The target was a YabP/YqfC family sporulation protein from Bacillota.

Target sequence: MAFSKELEEKLGQVVGEVTCRIEWLPNLGVIVEGGKGLYYYSPECVKVRAKGGMVVVEGEGLYVYETRTDEVVLRGRAASVRWE

Starting binder sequence: MSEREREVQEKMKARIIAVADKLAADPSKTDDEAIQEGKAAISAFIDANPDLGITEEKRERYRGQVIVLVMFGRNEPLQPPIDDDVFADN

Here is the predicted structure of the unmutated complex.
Amino acid sequence: MAFSKELEEKLGQVVGEVTCRIEWLPNLGVIVEGGKGLYYYSPECVKVRAKGGMVVVEGEGLYVYETRTDEVVLRGRAASVRWE
Amino acid sequence: MSEREREVQEKMKARIIAVADKLAADPSKTDDEAIQEGKAAISAFIDANPDLGITEEKRERYRGQVIVLVMFGRNEPLQPPIDDDVFADN
């Protein structure tokens, strides 16, 4: 228990804080955990701002299904997901 | 697209813009509250106007459009909204 807590702190110092987590469910959508807002939106391209960069989702029929603090949920057919 | 379909889309666009503009300007709400209120307002409008023939799929797309406009209007612009992109049909 104490060892695990110390290890988590050491890993945070070496690797840095995880900026976001992306879950891609083909034919359903994309969830961006840690998303800080929309930078750009169209049905073919959605750009979600995250700490240190940008999540770019390209596809067709994309729409925002839900947003909450630090979460953006997209639906539609995502063809690619990349970090810029 | 038929003339009726265009009229319905224009009516929904006008309603979405009106809802989003009001919520974007409301400092009494958190961003999460504004987004939930915007989605609820669009659903209520659709429910009150069954003659528009809005499908469940279109309902969710319209709700997404209000989210986008509320987010762009309330936060420091990450990029100015482009109405044609927000309201593009697929």
């Amino acid at each position: 228990m104490a060892f695990s807590k110390e290890l988590e702190e050491k890993l945070g110092q070496v690797v840095g804080e995880v900026t976001c987590r992306i879950e891609w469910l083909p034919n359903l959508g994309v969830i961006v955990e840690g998303g800080k807002g929309l930078y750009y939106y169209s049905p073919e391209c959605v750009k979600v701002r995250a700490k240190g960069g940008m999540v770019v989702v390209e596809g067709e029929g994309l729409y925002v299904y839900e947003t909450r603090t630090d979460e953006v949920v997209l639906r539609g057919r995502a063809a690619s997901v990349r970090w810029e | 697209m038929s003339e009726r379909e265009r009229e319905v889309q224009e009516k929904m666009k006008a309603r979405i813009i009106a809802v989003a503009d009001k919520l974007a300007a409301d400092p009494s709400k958190t961003d999460d509250e504004a987004i939930q209120e915007g989605k609820a307002a669009i659903s209520a409008f659709i429910d009150a106007n069954p003659d528009l023939g809005i499908t469940e799929e279109k309902r969710e797309r319209y709700r997404g459009q209000v989210i986008v406009l509320v987010m762009f209007g309330r936060n420091e612009p990450l990029q100015p909204p482009i109405d044609d992109d927000v309201f593009a049909d697929n």

All structures and effects on binding described here were predicted by computer, and none was measured in a laboratory.

The first design changed the binder's Ile35 to Pro, Ile67 to Ala, Leu78 to Ala and Asp85 to Arg. On the target, Ile35 had grazed Thr67, Ile67 had rested against Val64 and Thr67, Leu78 against Tyr39, and Asp85 against Ser42. At first pass, these replacements seemed to hurt predicted binding badly, so the starting sequence remained the baseline, meaning the best design so far. No reliable pose emerged. Proline may have disrupted helix 2, and the alanines removed hydrophobic surface.

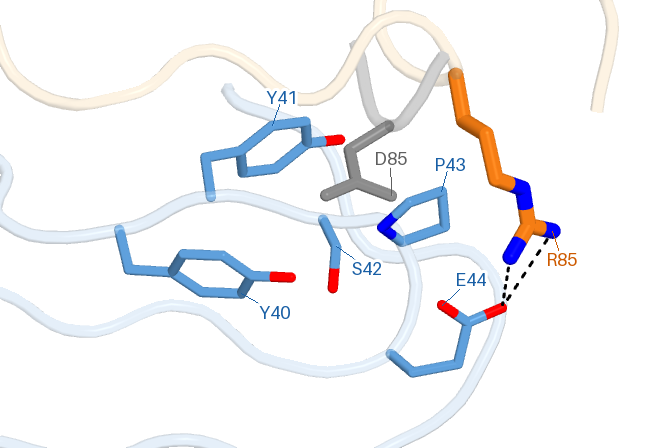
Binder Asp85 to Arg beside target Tyr40 through Glu44, with the old side chain gray, the new one orange and target residues blue. These views use one predicted model apiece and draw its polar contacts as dashes; a bond that most other predictions lack is treated as absent in the text.

The second design changed binder Asp32 to Gln, Gly64 to Tyr, Val86 to Met and Ala88 to Ile. Asp32 had lain against the target's Arg68 and hydrogen-bonded to its Thr69. Gly64 and Val86 had brushed target Val64 and Tyr41, respectively, and Ala88 had met target Pro43. Carrying these replacements, the binder formed a far weaker predicted interaction than the baseline did. Its position was uncertain. Every new side chain was larger, and a tyrosine in place of glycine may have been especially hard to fit.

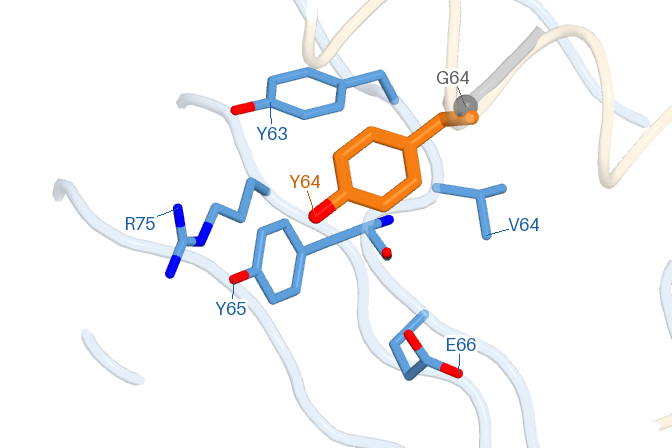
Binder Gly64 to Tyr, laid onto the baseline pose, near target Tyr63 through Glu66 and Arg75.

Next came binder Ile35 to Ser, Lys39 to Gln, Gly64 to Ser and Asp85 to Glu. Lys39 had formed a salt bridge with target Glu66, while the others had sat by target Thr67, Val64 and Ser42, respectively. In this variant, the binder's modelled hold was much weaker, with no dependable pose. Neutral glutamine could not supply the salt bridge, and position 64 may have lacked room even for serine, though neither explanation was tested alone.

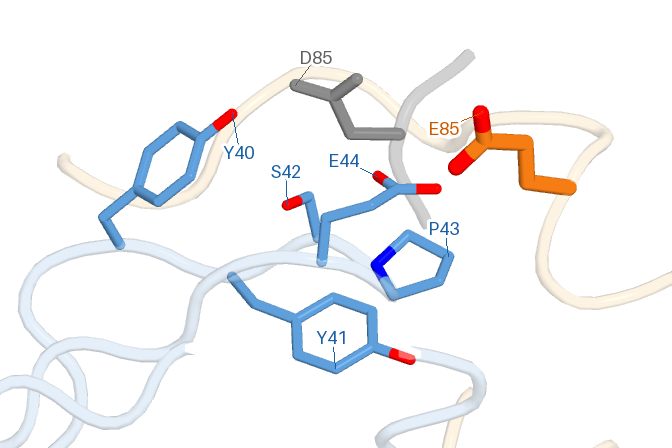
Binder Asp85 to Glu, laid onto the baseline pose, beside target Tyr40 through Glu44.

The fourth design changed binder Asp32 to Leu, Phe72 to Leu and Leu78 to Glu. Asp32 had bonded to target Thr69, Phe72 had covered the target stretch from Leu38 to Tyr41, and Leu78 had touched Tyr39 within it. This variant was predicted to bind far less avidly than the baseline and could not be placed with confidence. A leucine side chain makes no hydrogen bonds, so losing those of Asp32 was one plausible cause.

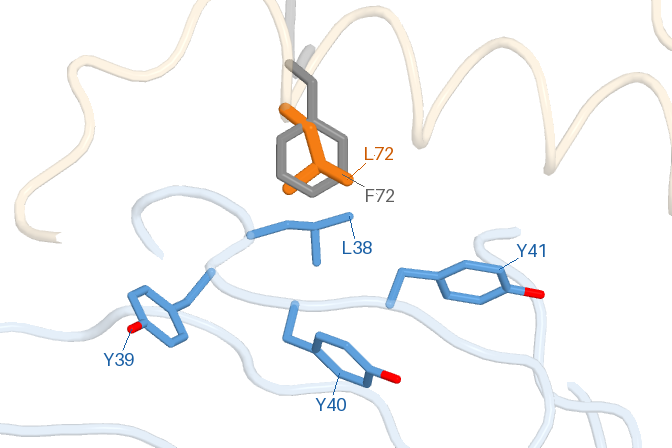
Binder Phe72 to Leu beside target Leu38, Tyr39, Tyr40 and Tyr41.

The fifth design changed binder Arg61 to His, Asp85 to Phe and Asn90 to Arg. Arg61, in helix 3, had hydrogen-bonded to the backbone of target Gly61 and leaned on target Tyr63. Asp85 had met target Ser42, and Asn90 had no regular partner. Next to the baseline, this variant was predicted to bind worse. His61 touched both of arginine's partners but lacked the hydrogen bond, perhaps for want of reach. Phe85 lay against target Tyr41, and Arg90 only skimmed target Glu44.

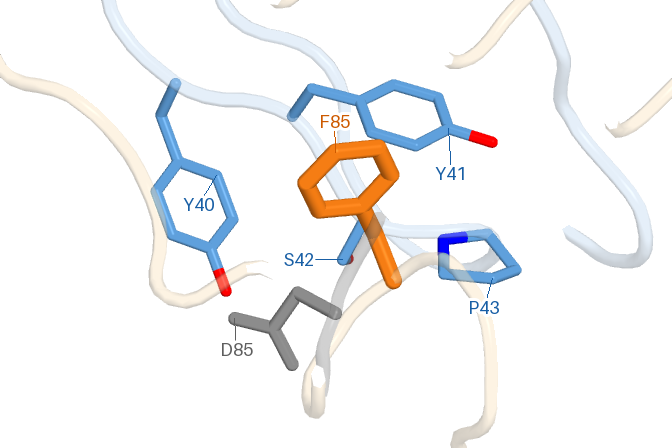
Binder Asp85 to Phe beside target Tyr40 through Pro43.

The sixth design changed binder Val68 to Met, Leu78 to Ser and Asp85 to Leu. Val68 had nestled among the target's Leu38, Tyr41 and Val64, with Leu78 at target Tyr39 and Asp85 at target Ser42. Together the replacements were a large loss for predicted binding, and the pose was unresolved. Methionine may have been too long for the space that valine had filled.

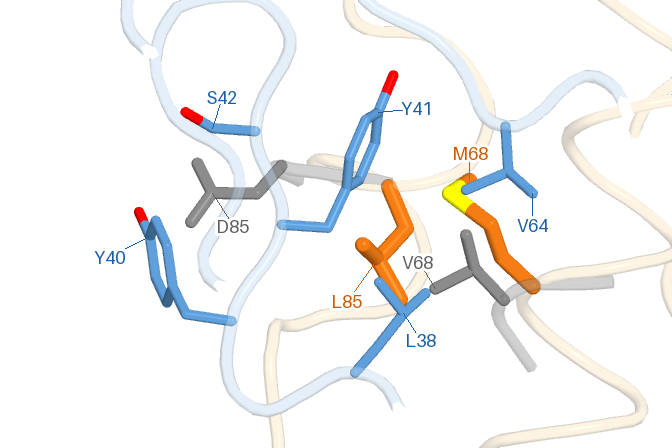
Binder Val68 to Met and Asp85 to Leu near target Leu38, Tyr40, Tyr41, Ser42 and Val64.

The seventh design changed binder Val68 to Thr, Met71 to Ala and Ala88 to Glu. Next to Val68 and its hydrophobic patch, Met71 had lain across target Gly37, Leu38 and Thr67, while Ala88 had touched target Pro43. On a quick assessment, the set appeared to hurt modelled binding. Thr68 kept only target Tyr41, and Ala71 and Glu88 scarcely reached target Leu38 and Pro43, respectively. Thinner hydrophobic coverage by helix 3 probably contributed.

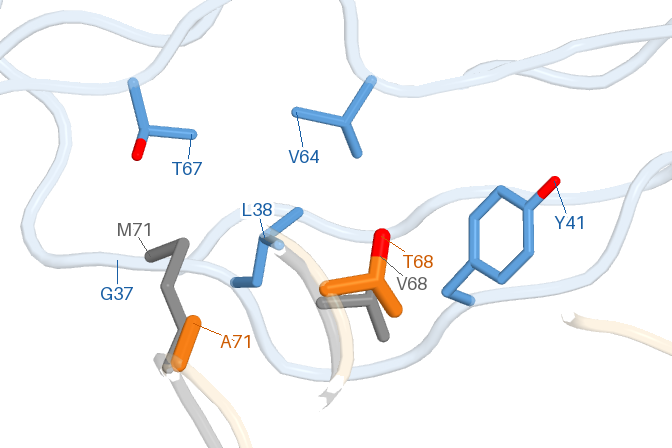
Binder Val68 to Thr and Met71 to Ala near target Gly37, Leu38, Tyr41, Val64 and Thr67.

The eighth design changed binder Ile16 to Val, Asp21 to Ala, Leu78 to Glu and Asp85 to Glu. The first two, in helix 1, had no lasting target contact, and the others had touched target Tyr39 and Ser42. With these replacements, the predicted interaction roughly matched that of the baseline, which was kept. Glu78 lost its contact, Glu85 approached the like-charged target Glu44, and binder Val86 settled against target Tyr41. The Leu78 contact therefore looked dispensable.

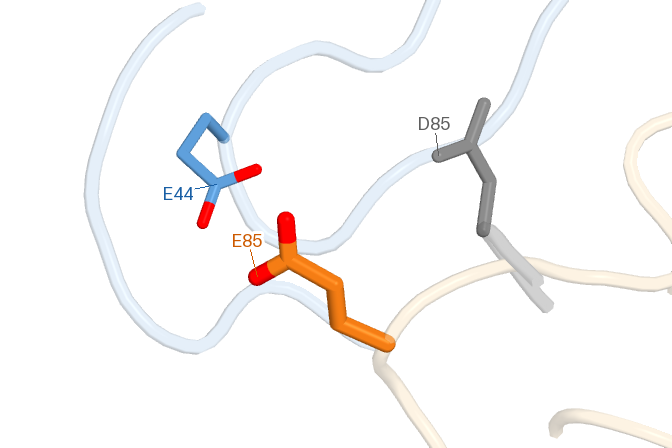
Binder Asp85 to Glu near target Glu44, with the old binder laid onto the new pose.

The ninth design changed binder Glu60 to Met, Val68 to Leu and Phe72 to Tyr, all in helix 3. Glu60 had rested on target Tyr65, Val68 on target Leu38, Tyr41 and Val64, and Phe72 along target Leu38 to Tyr41. The binder's computed hold was weaker in this variant, and no trustworthy pose was found. Leucine's extra bulk or tyrosine's hydroxyl may have crowded the hydrophobic patch.

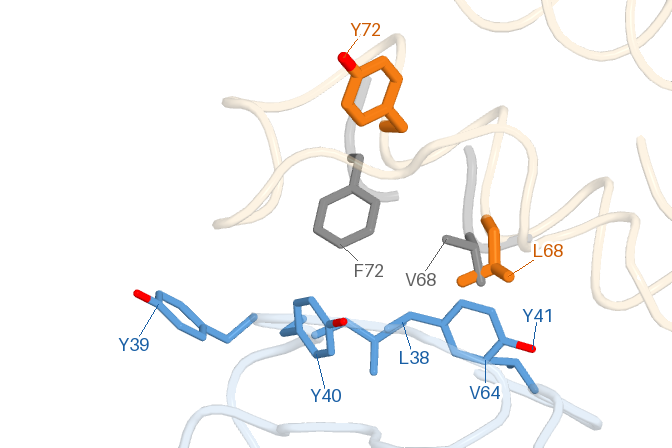
Binder Val68 to Leu and Phe72 to Tyr near target Leu38 through Tyr41 and Val64.

The tenth design changed binder Asp32 to Gln, Val68 to Ala and Phe72 to Leu. Asp32 had engaged target Arg68 and Thr69, and the other two had covered the patch around target Leu38 and Tyr41. The variant was expected to bind about as well as the baseline and was not adopted. The pose shifted: Gln32 hydrogen-bonded to target Thr67, Ala68 kept target Tyr41, and Leu72 retained phenylalanine's partners. The binder's links to target Glu66 and Ser42 vanished, but its Gln65 and Val86 met target Tyr41, and its Asn75 bonded to the target's Leu38 backbone. Smaller side chains apparently allowed another fit, with gains offsetting losses.

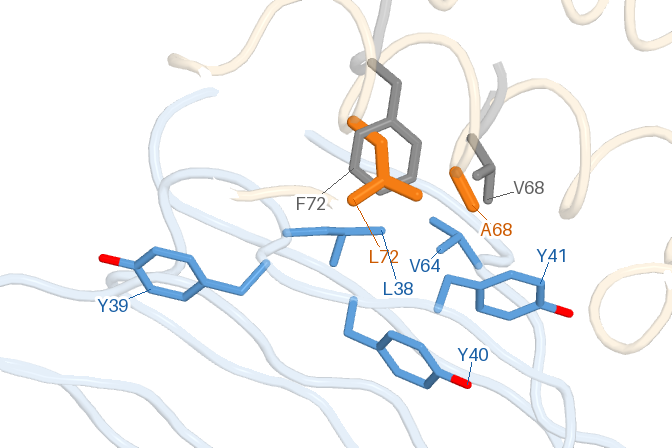
Binder Phe72 to Leu and Val68 to Ala near target Leu38 through Tyr41 and Val64.

The eleventh design changed binder Arg61 to Asn, Ile67 to Gln and Phe72 to Tyr. On the target, these had contacted Gly61 and Tyr63, Val64 and Thr67, and Leu38 to Tyr41, respectively. Compared with the baseline, the variant bound far worse in the prediction and had no well-defined pose. Asparagine was probably too short for arginine's hydrogen bond, and the other replacements brought polar groups to largely hydrophobic contacts.

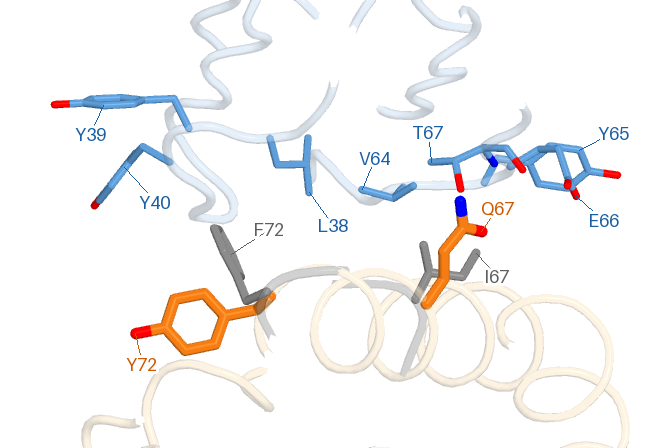
Binder Phe72 to Tyr and Ile67 to Gln, laid onto the baseline pose, near target Leu38 through Tyr40 and Val64 through Thr67.

The twelfth design changed binder Gln36 to Asp, Arg61 to Leu and Asp85 to Glu. Gln36 had hydrogen-bonded to target Glu66 and Arg61 to the target's Gly61 backbone, while Asp85 had touched target Ser42. The combination was a loss for predicted binding. Asp36, short and negative like its would-be partner, made no steady contact, and Leu61 kept only target Tyr63. Glu85 stayed at target Ser42 and added a hydrogen bond to target Tyr40, apparently too little to compensate.

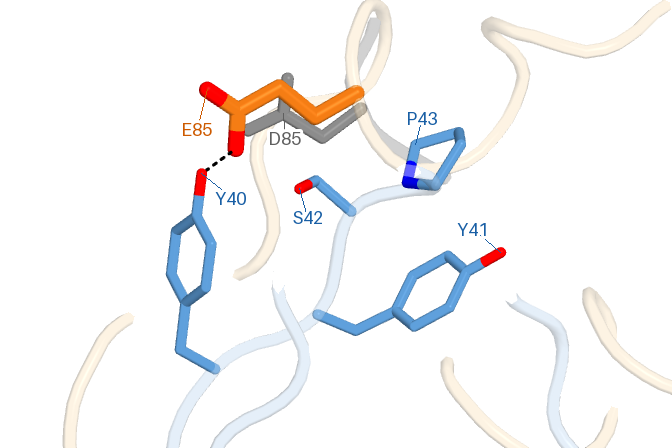
Binder Asp85 to Glu beside target Tyr40 through Pro43.

The thirteenth design changed binder Ile54 to Val, Met71 to Tyr and Asp85 to Glu. Ile54, in a loop, had no regular partner. Met71 had spanned target Gly37, Leu38 and Thr67, and Asp85 had met target Ser42. At first pass, the replacements seemed to help predicted binding greatly, and this design became the baseline. Tyr71 lay against target Gly37 and Leu38 and hydrogen-bonded to the latter's backbone, while binder Ile35 closed onto target Thr67. Val54 still had no partner, and Glu85 touched target Ser42 despite the nearby charge of Glu44. Tyrosine plausibly suited this loop by offering both a flat ring and a hydroxyl, although its effect was not isolated.

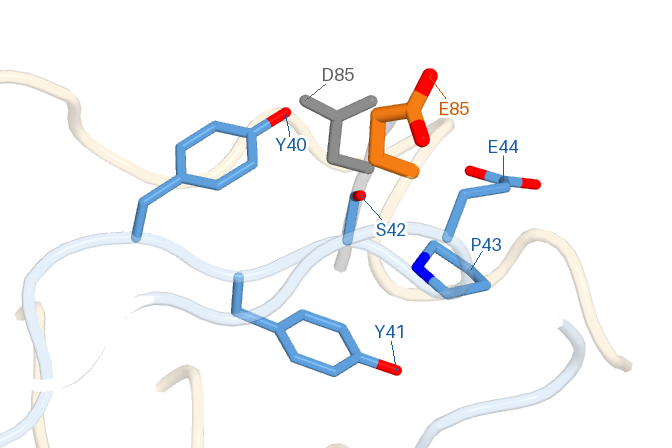
Binder Asp85 to Glu beside target Tyr40 through Glu44.

The fourteenth design changed binder Ala18 to Lys and Lys22 to Arg in helix 1, and Ile82 to Thr in a loop. None had been in steady contact with the target. Carrying them, the binder formed a weaker modelled interaction than the new baseline. The new residues also lacked partners, but binder Gln79 left target Tyr40 and Glu85 moved away from target Glu44. A shift in the loop was possible, though the contacts gave no clear explanation.

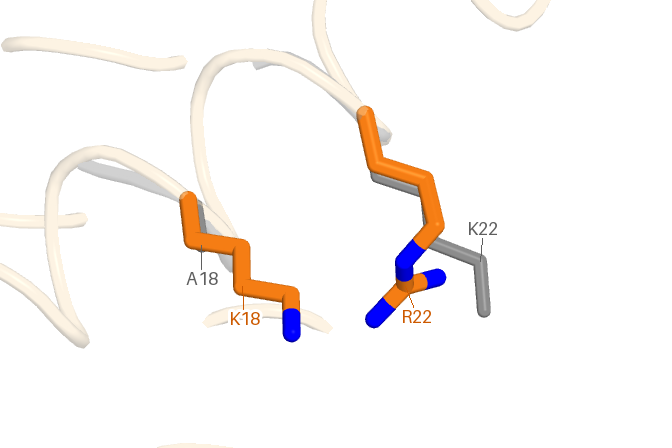
Binder Ala18 to Lys and Lys22 to Arg, with no target residue close enough to draw.

The fifteenth design changed binder Gln9 to His and Ile17 to Lys in helix 1, Phe45 to Tyr in helix 2, and Asp51 to Glu in a loop. None had touched the target consistently. In this variant the predicted hold was stronger, and it became the baseline. The new side chains made no steady target contacts either, so the interface did not explain the gain.

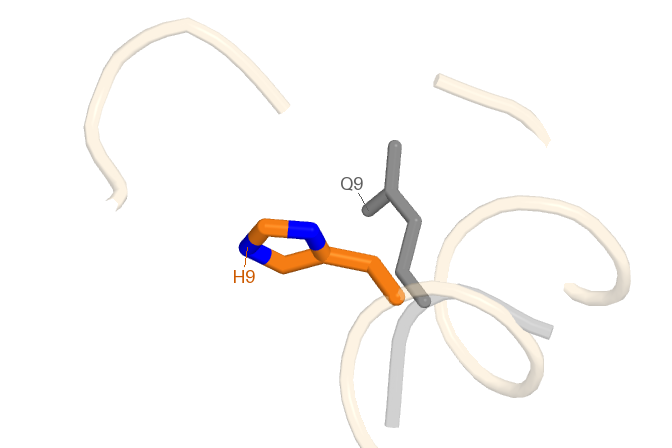
Binder Gln9 to His, with no target residue close enough to draw.

The sixteenth design changed binder Glu5 to Asp and Ile16 to Val in helix 1, and Val70 to Ile in helix 3, none of which had a regular target partner. It was predicted to bind far less avidly than the baseline and was dropped. The new residues gained no contacts, and binder Glu85 lost target Ser42. That seemed too little to explain the decline, and disturbed packing within the binder may have contributed.

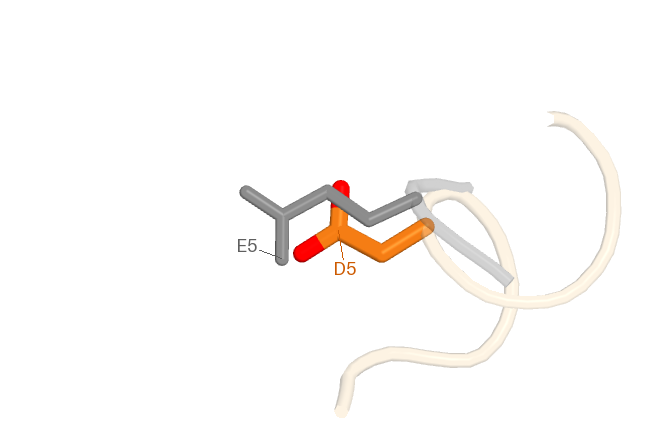
Binder Glu5 to Asp, with no target residue close enough to draw.

The fifteenth design was the best overall, with a confidently modelled interface and far better predicted binding than the start. It carried Ile54 to Val, Met71 to Tyr and Asp85 to Glu, followed by Gln9 to His, Ile17 to Lys, Phe45 to Tyr and Asp51 to Glu.

Final binder sequence: MSEREREVHEKMKARIKAVADKLAADPSKTDDEAIQEGKAAISAYIDANPELGVTEEKRERYRGQVIVLVYFGRNEPLQPPIDDEVFADN

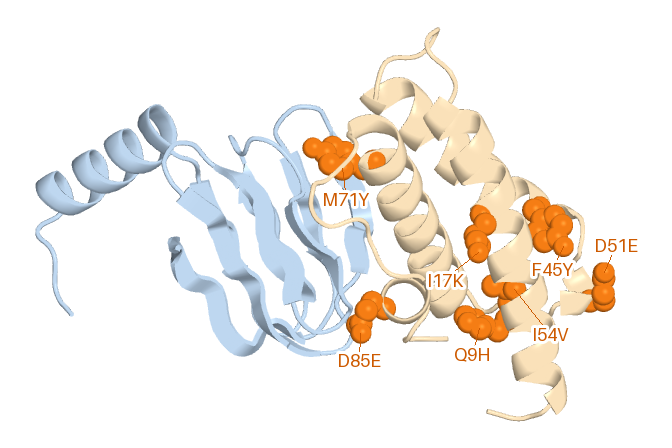
The final complex, with the target pale blue, the binder pale orange and side chains that differ from the start as orange spheres.

The predictions favored a binder whose helix 3 covered the target's Gly37 to Tyr41 and Val64 with hydrophobic side chains: isoleucine at 67, compact valine at 68, tyrosine at 71 and phenylalanine at 72. Tyr71 kept its packing in the final model, though its hydrogen bond was no longer evident. Around this core, they favored binder Asp32 bonding to target Thr69, Ile35 against target Thr67, Gln36 and Lys39 pairing with target Glu66, and a long Arg61 reaching the target's Gly61 backbone. Binder Glu60 rested on target Tyr63 and Tyr65, and Glu85 on target Ser42.

Designs fared worse in the predictions when they added a side chain at binder position 64, enlarged 68, made 67 small or polar, put alanine at 71 or tyrosine at 72, or replaced Arg61. These replacements always came with others, so each warning remained tentative. Positions without target contacts also needed care, since changes there moved predicted binding in both directions.